The target is plastocyanin, or possibly a single domain of it, and the binder is a nanobody of 125 residues. Nothing here is measured: structures and outcomes alike are computed predictions.

Target sequence: MLRKSGLLALALAGHAAPLHAEEHYVLMMGAGYFPDVVYPVVGDTVRFVNSGDAAMMATATDGSWTTGSLPPEAVYILPVTEGLTQEYTNGLSLESDSFVSGVIDHANRAPIELENNQ

Starting nanobody: EVQLLESGGGEVQPGGSLRLSCAASGFTSGISLWTWYRQAPGKQREWVSTIFLAGGTNYAESVKGRFTISRDNAKNTLYLQMSSLRAEDTAVYYCAKRDFVEVDDLIYPIPEAYWGQGTLVTVKP

Predicted structure:
């Protein structure tokens, strides 16, 4: 039996369920990431979906997390935790020099309506 | 079990140079990602540099052009060549390593990353 007896956890679901974490999609294609910035909160997930025709990878710029190789159509679900490294690159590049291929901005930088502020 | 041991820290004058080493022992794959971090007193841990699986490198802006990450696969050792050192480079430097396995030309991370104990670098004001 789960350590949760469920009743209090289910009472949490009365308004915004704790399982109501949002998924933030990042499409991988053409050696790029779309969108290249997402604005989750801790507890959300980032879903990487390889929509291209070759294997792709997303790796934190400090190496702390990685999707590994994702073949075409593969999906990787990254939990957003406190302290998750925000910047990532593909991790397979042979080129030196820091560059950022995408950002998972979970530091409350953007308001909830930021993507609507266009 | 992989164990990481950093060495090469010490005191240095501004503008000086040091080379840090991180030797890995125990089981390791031939496909690895290695990272240097540092932590100054009273500050959060800061990423310094990463060398990726195929040998590409990445650096924090604060060290770019002054630090060079490299590795010696035969010795299973990571290096950080530090030059033009500044007072703000004073920190305990840590190495970390993540291993991968290859299946059918795809590479998959082994979930556990390994960390060293740290080596102190002090750049006098």
């Amino acid at each position: 039996m789960l350590r949760k007896s469920g009743l209090l956890a289910l009472a949490l679901a009365g308004h915004a369920a704790p399982l109501h974490a949002e998924e933030h999609y990042v499409l991988m294609m053409g050696a790029g990431y779309f969108p290249d910035v997402v604005y989750p909160v801790v507890g959300d997930t980032v879903r990487f979906v390889n929509s291209g025709d070759a294997a792709m990878m997303a790796t934190a710029t400090d190496g702390s997390w990685t999707t590994g190789s994702l073949p075409p159509e593969a999906v990787y679900i990254l939990p957003v935790t406190e302290g998750l490294t925000q910047e990532y690159t593909n991790g397979l590049s042979l080129e030196s020099d820091s560059f950022v291929s995408g950002v998972i901005d979970h530091a409350n930088r953007a308001p909830i309506e930021l993507e609507n502020n266009q | 079990e992989v164990q990481l041991l950093e060495s090469g820290g010490g005191e240095v004058q501004p503008g000086g140079s040091l080379r840090l080493s991180c030797a890995a022992s125990g089981f390791t794959s031939g496909i690895s990602l290695w990272t240097w971090y540092r932590q100054a007193p009273g500050k959060q841990r800061e990423w310094v540099s990463t060398i990726f699986l195929a040998g590409g490198t990445n650096y924090a802006e604060s060290v770019k052009g002054r630090f060079t990450i490299s590795r010696d696969n035969a010795k299973n050792t990571l290096y950080l060549q530090m030059s033009s050192l500044r007072a703000e480079d004073t920190a305990v430097y840590y190495c970390a390593k993540r291993d991968f396995v290859e299946v059918d030309d795809l590479i998959y991370p082994i979930p556990e990353a390994y960390w060293g104990q740290g080596t102190l670098v002090t750049v006098k004001p």

The site is mostly loops, running from target Ala55 to Pro71 and from Thr89 to Phe99, with Leu94, Asp97 and Ser98 in helical structure. Numbering is sequential along each chain and follows no antibody scheme. Every replacement is made in the binder, whose three binding loops are CDR1, CDR2 and CDR3.

Would histidine in place of Asn58, with leucine in place of Ile107, be expected to raise or lower binding relative to the start? In CDR2, Asn58 rests on target Ser98 and hydrogen-bonds to its backbone. In CDR3, the backbone of Ile107 hydrogen-bonds to target Ser69.

Prediction: Raise it, most likely, and both replacements are kept. His58 lies against target Phe99, as binder Phe52 now does, while binder Arg98 loses a bond to target Ser64. Leu107 keeps the backbone bonds and reaches target Met57 and Leu94, which may bury more nonpolar surface.

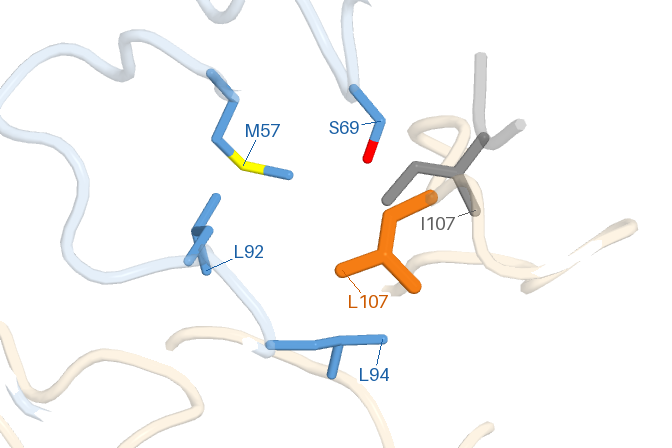
Leucine in place of Ile107 near target Met57, Ser69 and Leu94, with the old side chain gray, the new one orange and the target blue. Dashes in these pictures mark polar contacts in a single prediction; the description keeps to bonds found in a majority of the models.

Were the binder to carry isoleucine in place of Leu107, which touches target Met57 and Leu94, how would it fare against the best design so far?

Prediction: Likely worse, so leucine stays. Isoleucine holds target Ser69 and Met57 but misses Leu94, and binder Phe52 leaves target Phe99. Leucine branches farther from the backbone, which probably suits this patch.

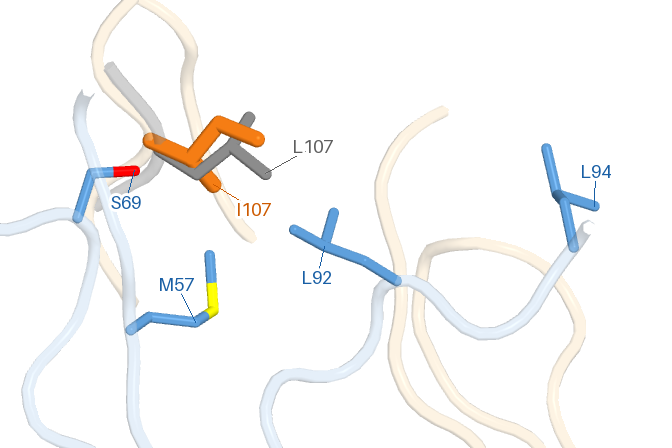
Isoleucine in place of Leu107, near target Met57, Ser69 and Leu94.

Is predicted binding lost with methionine in place of Leu33, lysine in place of Thr35 and tyrosine in place of Phe52? In CDR1, Leu33 touches target Gly63 and Leu92, and Thr35 grazes target Asp62. Phe52, in CDR2, sits among target Thr59, Thr61, Thr89, Gly91, Leu92 and Phe99.

Prediction: Yes, it declines sharply, and no reliable complex forms. The added charge or hydroxyl may be hard to bury, though no single replacement can be blamed.

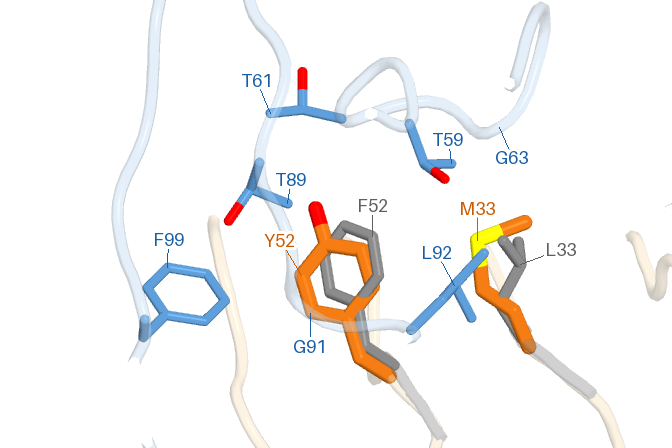
Tyrosine in place of Phe52 and methionine in place of Leu33, laid onto the earlier pose near target Thr61, Gly63 and Leu92.

Is the mutant with histidine in place of Phe52, leucine in place of Thr57 and threonine in place of Leu106 an improvement? Phe52 covers the target's cluster of threonines, Thr57 in CDR2 brushes target Phe99, and Leu106 in CDR3 rests on target Ser69 and Pro71.

Prediction: No, it is a large step backward, with the binder's placement left uncertain. Making two nonpolar contact residues more polar is a plausible cause.

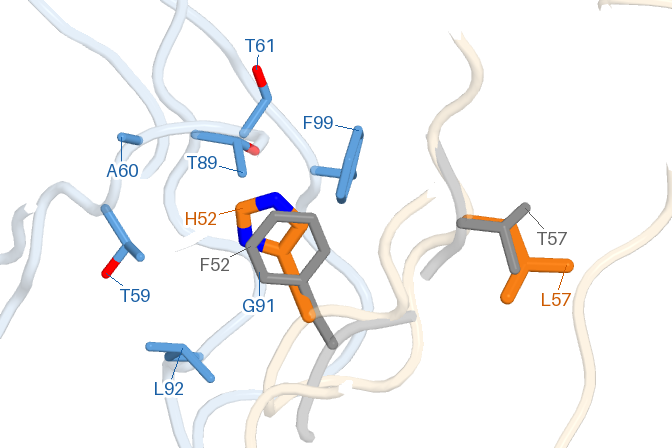
Histidine in place of Phe52 and leucine in place of Thr57, overlaid on the earlier pose near target Thr59, Thr89 and Phe99.

Would ordering glutamine in place of Arg98, leucine in place of Phe100 and valine in place of Leu107 give me a better binder? These CDR3 residues respectively bond to the backbone of target Gly63, touch target Thr66 and Leu92, and cover target Met57 and Leu94.

Prediction: No, a much worse one, without a dependable binding position. All three side chains shrink, so the loop may no longer fill its share of the interface.

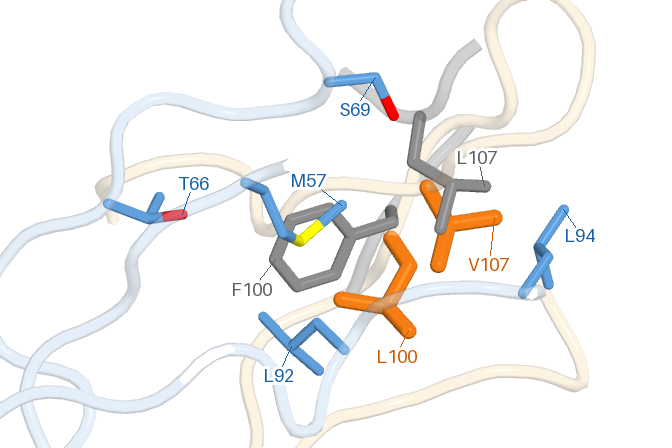
Valine in place of Leu107 and leucine in place of Phe100, set on the earlier pose near target Met57, Thr66 and Leu94.

Would glycine in place of Ser32, serine in place of Thr50 and glutamate in place of Asp105 be expected to raise or lower binding? Thr50, in CDR2, bonds to the backbone of target Thr61. Ser32 in CDR1 and Asp105 in CDR3 have no lasting contact with the target.

Prediction: Lower it greatly, most likely, and no convincing complex emerges. Glycine and serine could loosen their loops, but the three effects cannot be separated.

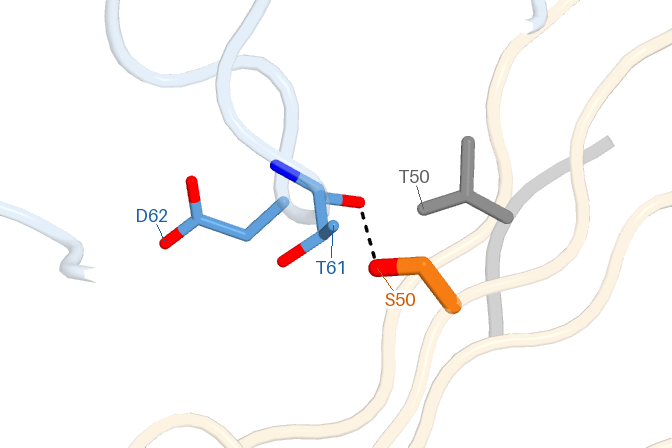
Serine in place of Thr50, beside target Thr61 and Asp62.

Were the binder to carry only valine in place of Ser32, which has no regular partner on the target, how would it fare?

Prediction: Likely far worse, with no settled placement. The contacts do not explain this; the position may matter for the shape of CDR1.

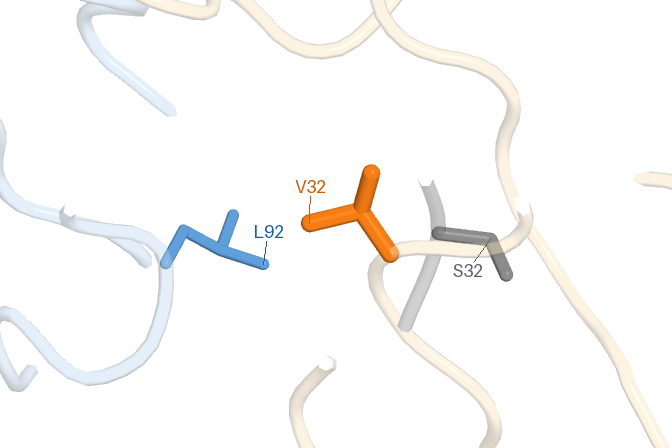
Valine in place of Ser32, laid onto the earlier pose near target Leu92.

Is predicted binding lost with isoleucine in place of Leu106, which lies against target Ser69 and Pro71?

Prediction: Yes, it falls steeply, and the complex becomes uncertain. The two side chains match in size and are both nonpolar, so the position of the branch probably matters.

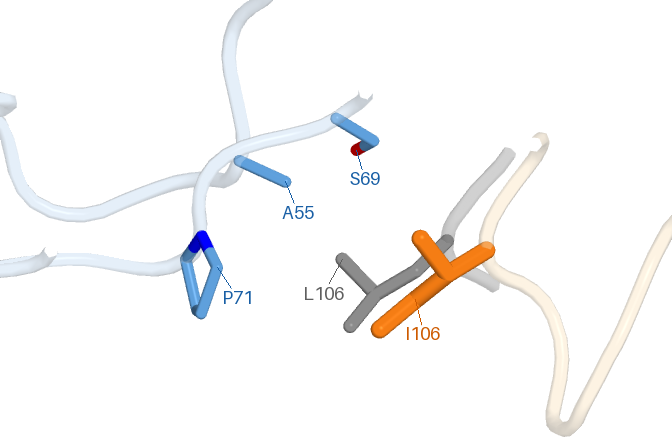
Isoleucine in place of Leu106, overlaid on the earlier pose near target Ala55, Ser69 and Pro71.

Is lysine in place of Leu106, at that same contact with target Ser69 and Pro71, an improvement over the best design so far?

Prediction: No, it is a long step backward, again without a reliable complex. A flexible, charged chain seems a poor partner for the nonpolar proline ring.

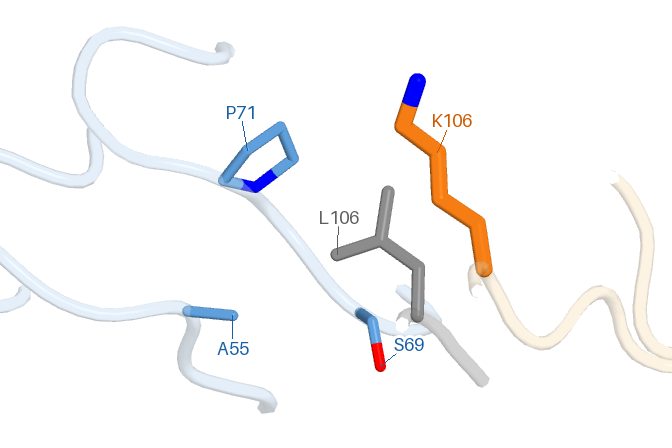
Lysine in place of Leu106, set on the earlier pose near target Ala55, Ser69 and Pro71.

Would ordering phenylalanine in place of Thr57, which only skims target Phe99, give me a better binder than I have now?

Prediction: Yes, a better binder, and the replacement is carried forward. The ring settles against target Ser96, perhaps covering surface that threonine is too short to reach.

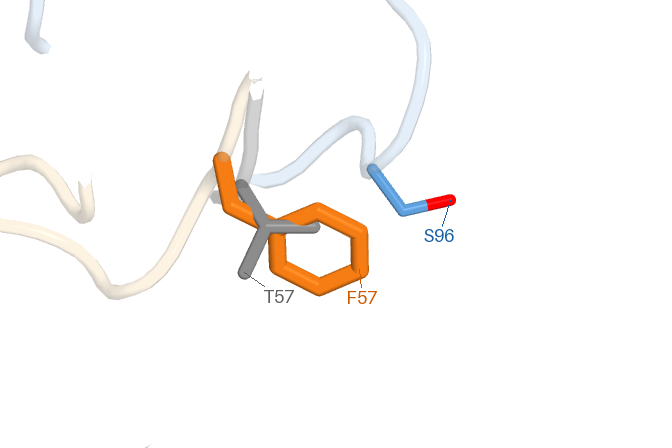
Phenylalanine in place of Thr57 beside target Ser96, with the old binder laid onto the new pose.

Would valine in place of Phe57, leucine in place of Phe100 and glutamate in place of Pro109 be expected to raise or lower binding? Phe57 touches target Ser96, Phe100 now meets target Met57 and Thr66, and Pro109 in CDR3 also leans on target Thr66.

Prediction: Lower it by a wide margin, with no trustworthy placement. Losing both rings beside target Thr66 may be responsible, although neither change is tested alone.

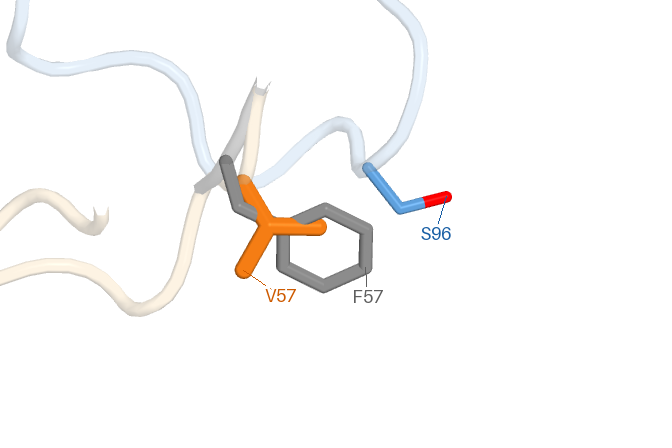
Valine in place of Phe57, overlaid on the earlier pose beside target Ser96.

Were the binder to carry asparagine in place of His58, which at this stage bonds to the backbone of target Ser98, how would it fare?

Prediction: Likely worse, so histidine stays. Asparagine lacks that bond and touches target Phe99. Each residue shows the other's contact in earlier designs, so the contacts do not explain the preference.

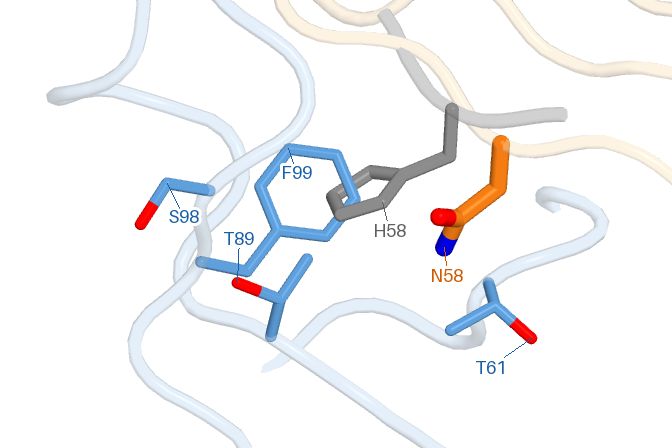
Asparagine in place of His58, near target Thr61, Ser98 and Phe99.

Is predicted binding lost with tryptophan in place of Phe52, which now sits against target Thr59, Thr61, Thr89 and Gly91?

Prediction: Yes, it drops heavily, and the binder finds no clear position. The double ring is probably too bulky for this space.

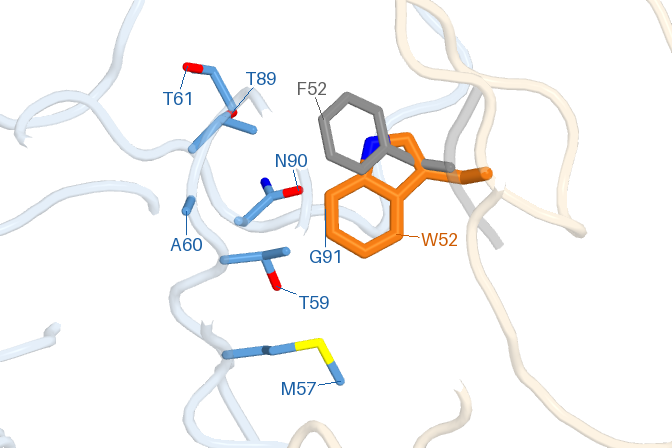
Tryptophan in place of Phe52, laid onto the earlier pose among target Thr59, Thr61, Thr89 and Gly91.

Is the mutant with isoleucine in place of Leu33, leucine in place of Phe52 and threonine in place of Phe57 an improvement? The old residues touch, respectively, target Gly63, the target's threonine cluster and target Ser96.

Prediction: Yes, an improvement, and all three are kept. The binder shifts: Ile33 still touches target Gly63, Leu52 meets target Asp97, and Thr57 has no persistent contact. Binder Thr50 moves its hydrogen bond from the backbone of target Thr61 to that of Asp62, and binder Leu53 reaches target Met57. In the binder's framework, Tyr37 loses its bond to target Asp62 and Trp47 leaves target Thr61. A smaller nonpolar residue at binder position 52 may allow a better fit, but the credit belongs to the set.

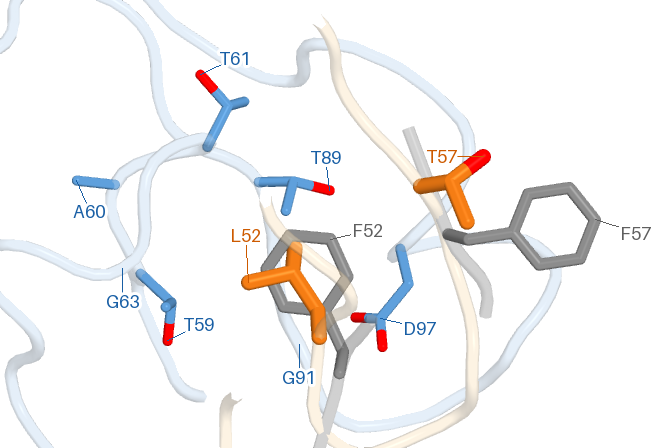
Leucine in place of Phe52 and threonine in place of Phe57, near target Thr59, Thr61, Thr89 and Asp97.

Would ordering tyrosine in place of Ala54, arginine in place of Gly56 and tyrosine in place of His58, all in CDR2, give me a better binder? Ala54 touches target Ser93, His58 touches target Thr61 and Phe99, and both hydrogen-bond to target Asp97. Gly56 just reaches the target's helical residues.

Prediction: No, a worse one. Tyr54 meets target Gly91, Arg56 target Phe99, and Tyr58 target Thr61. The bonds to target Asp97 disappear, as does its contact with binder Leu52, suggesting that the added bulk displaces the loop.

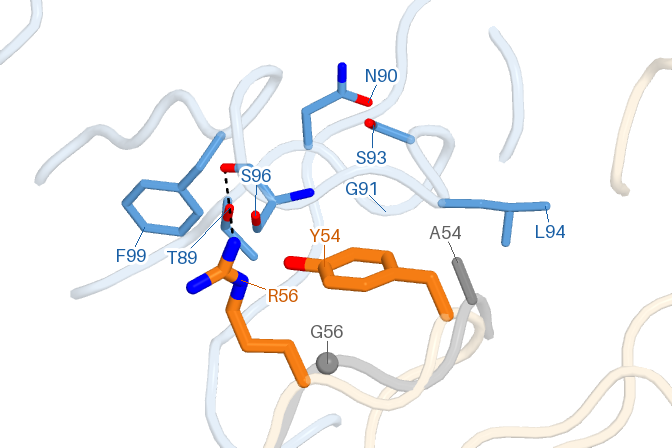
Tyrosine in place of Ala54 and arginine in place of Gly56, near target Gly91, Ser93 and Phe99.

Would phenylalanine in place of both His58 and Leu106, with valine in place of Leu107, be expected to raise or lower binding? His58 engages target Thr61, Asp97 and Phe99, Leu106 touches target Ser69, and Leu107 holds target Met57 and Ser69.

Prediction: Lower it considerably, and the binder moves. Phe58 keeps the packing but not the hydrogen bond, Phe106 adds target Ala55, and Val107 merely grazes target Met57 and Leu92. Binder residues 52 to 54 lose their hold on target Asp97 and Met57. The backbone pairing with target Ser69 also goes, which probably contributes to the decline.

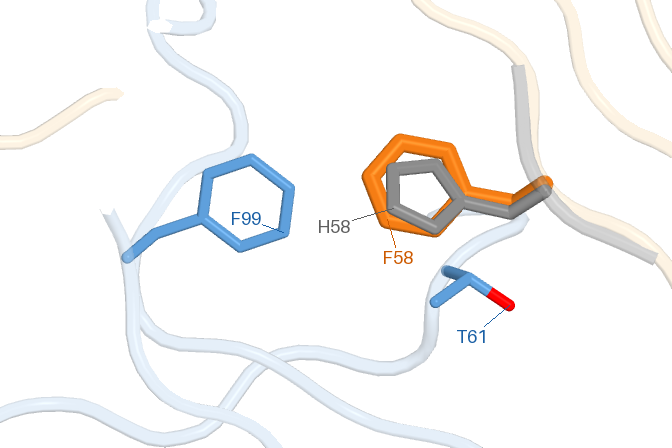
Phenylalanine in place of His58 near target Thr61 and Phe99, with the old binder laid onto the new pose.

Were the binder to carry serine in place of Leu52, which rests on target Asp97, how would it fare against the best design so far?

Prediction: Likely far worse, with no credible complex. Serine is probably too small and polar to fill the space that leucine leaves.

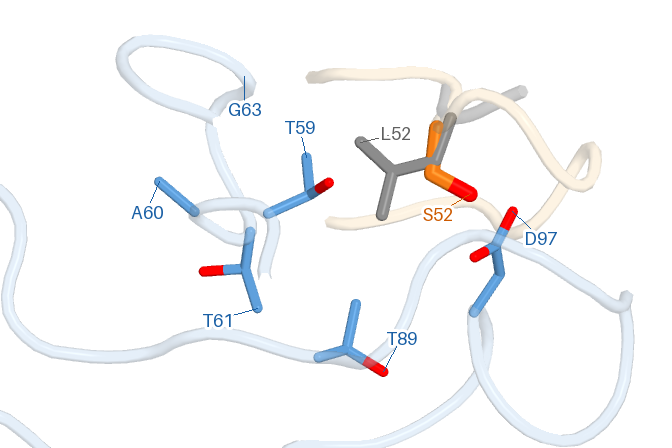
Serine in place of Leu52, set on the earlier pose near target Thr59, Thr61 and Asp97.

Which design ranks highest overall?

Prediction: The one with isoleucine in place of Leu33, leucine in place of Phe52, histidine in place of Asn58 and leucine in place of Ile107. It ranks far above the start, and its interface is modelled with confidence.

Its sequence: EVQLLESGGGEVQPGGSLRLSCAASGFTSGISIWTWYRQAPGKQREWVSTILLAGGTHYAESVKGRFTISRDNAKNTLYLQMSSLRAEDTAVYYCAKRDFVEVDDLLYPIPEAYWGQGTLVTVKP

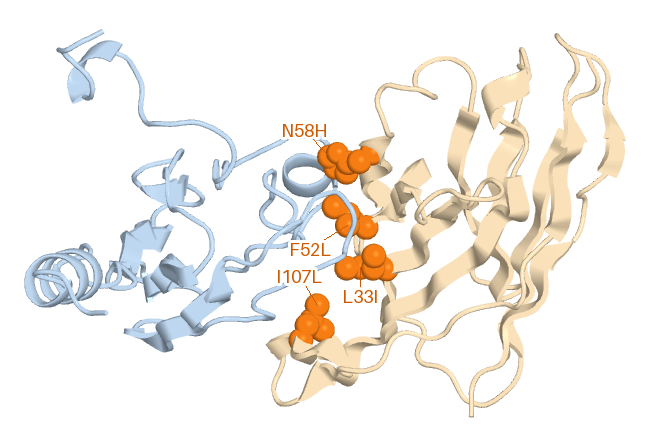
The whole final complex, with the target pale blue, the binder pale orange and the side chains that differ from the start as orange spheres.

What does this target want from a binder?

In CDR3, the predictions favor leucine at 106 and 107, both against target Ser69, with Leu107 pairing with its backbone and covering target Met57. Binder Phe100 and Pro109 supply rings against target Thr66. In CDR2, they favor a medium-sized nonpolar residue at 52 and histidine at 58, which join binder Ala54 around target Asp97, while binder Leu53 also covers target Met57. Binder Ile33, Trp47 and Thr50 hold the target loop at Asp62 and Gly63. Phenylalanine at binder position 57 helps in the earlier arrangement, but the best design does without it.

As single replacements in the binder, the predictions disfavor tryptophan or serine at 52, asparagine at 58, isoleucine or lysine at 106, isoleucine at 107, and valine at 32, even though Ser32 has no steady contact. Adding bulk across 54, 56 and 58 or trimming the CDR3 side chains also looks unfavorable, though that evidence comes only from combined replacements.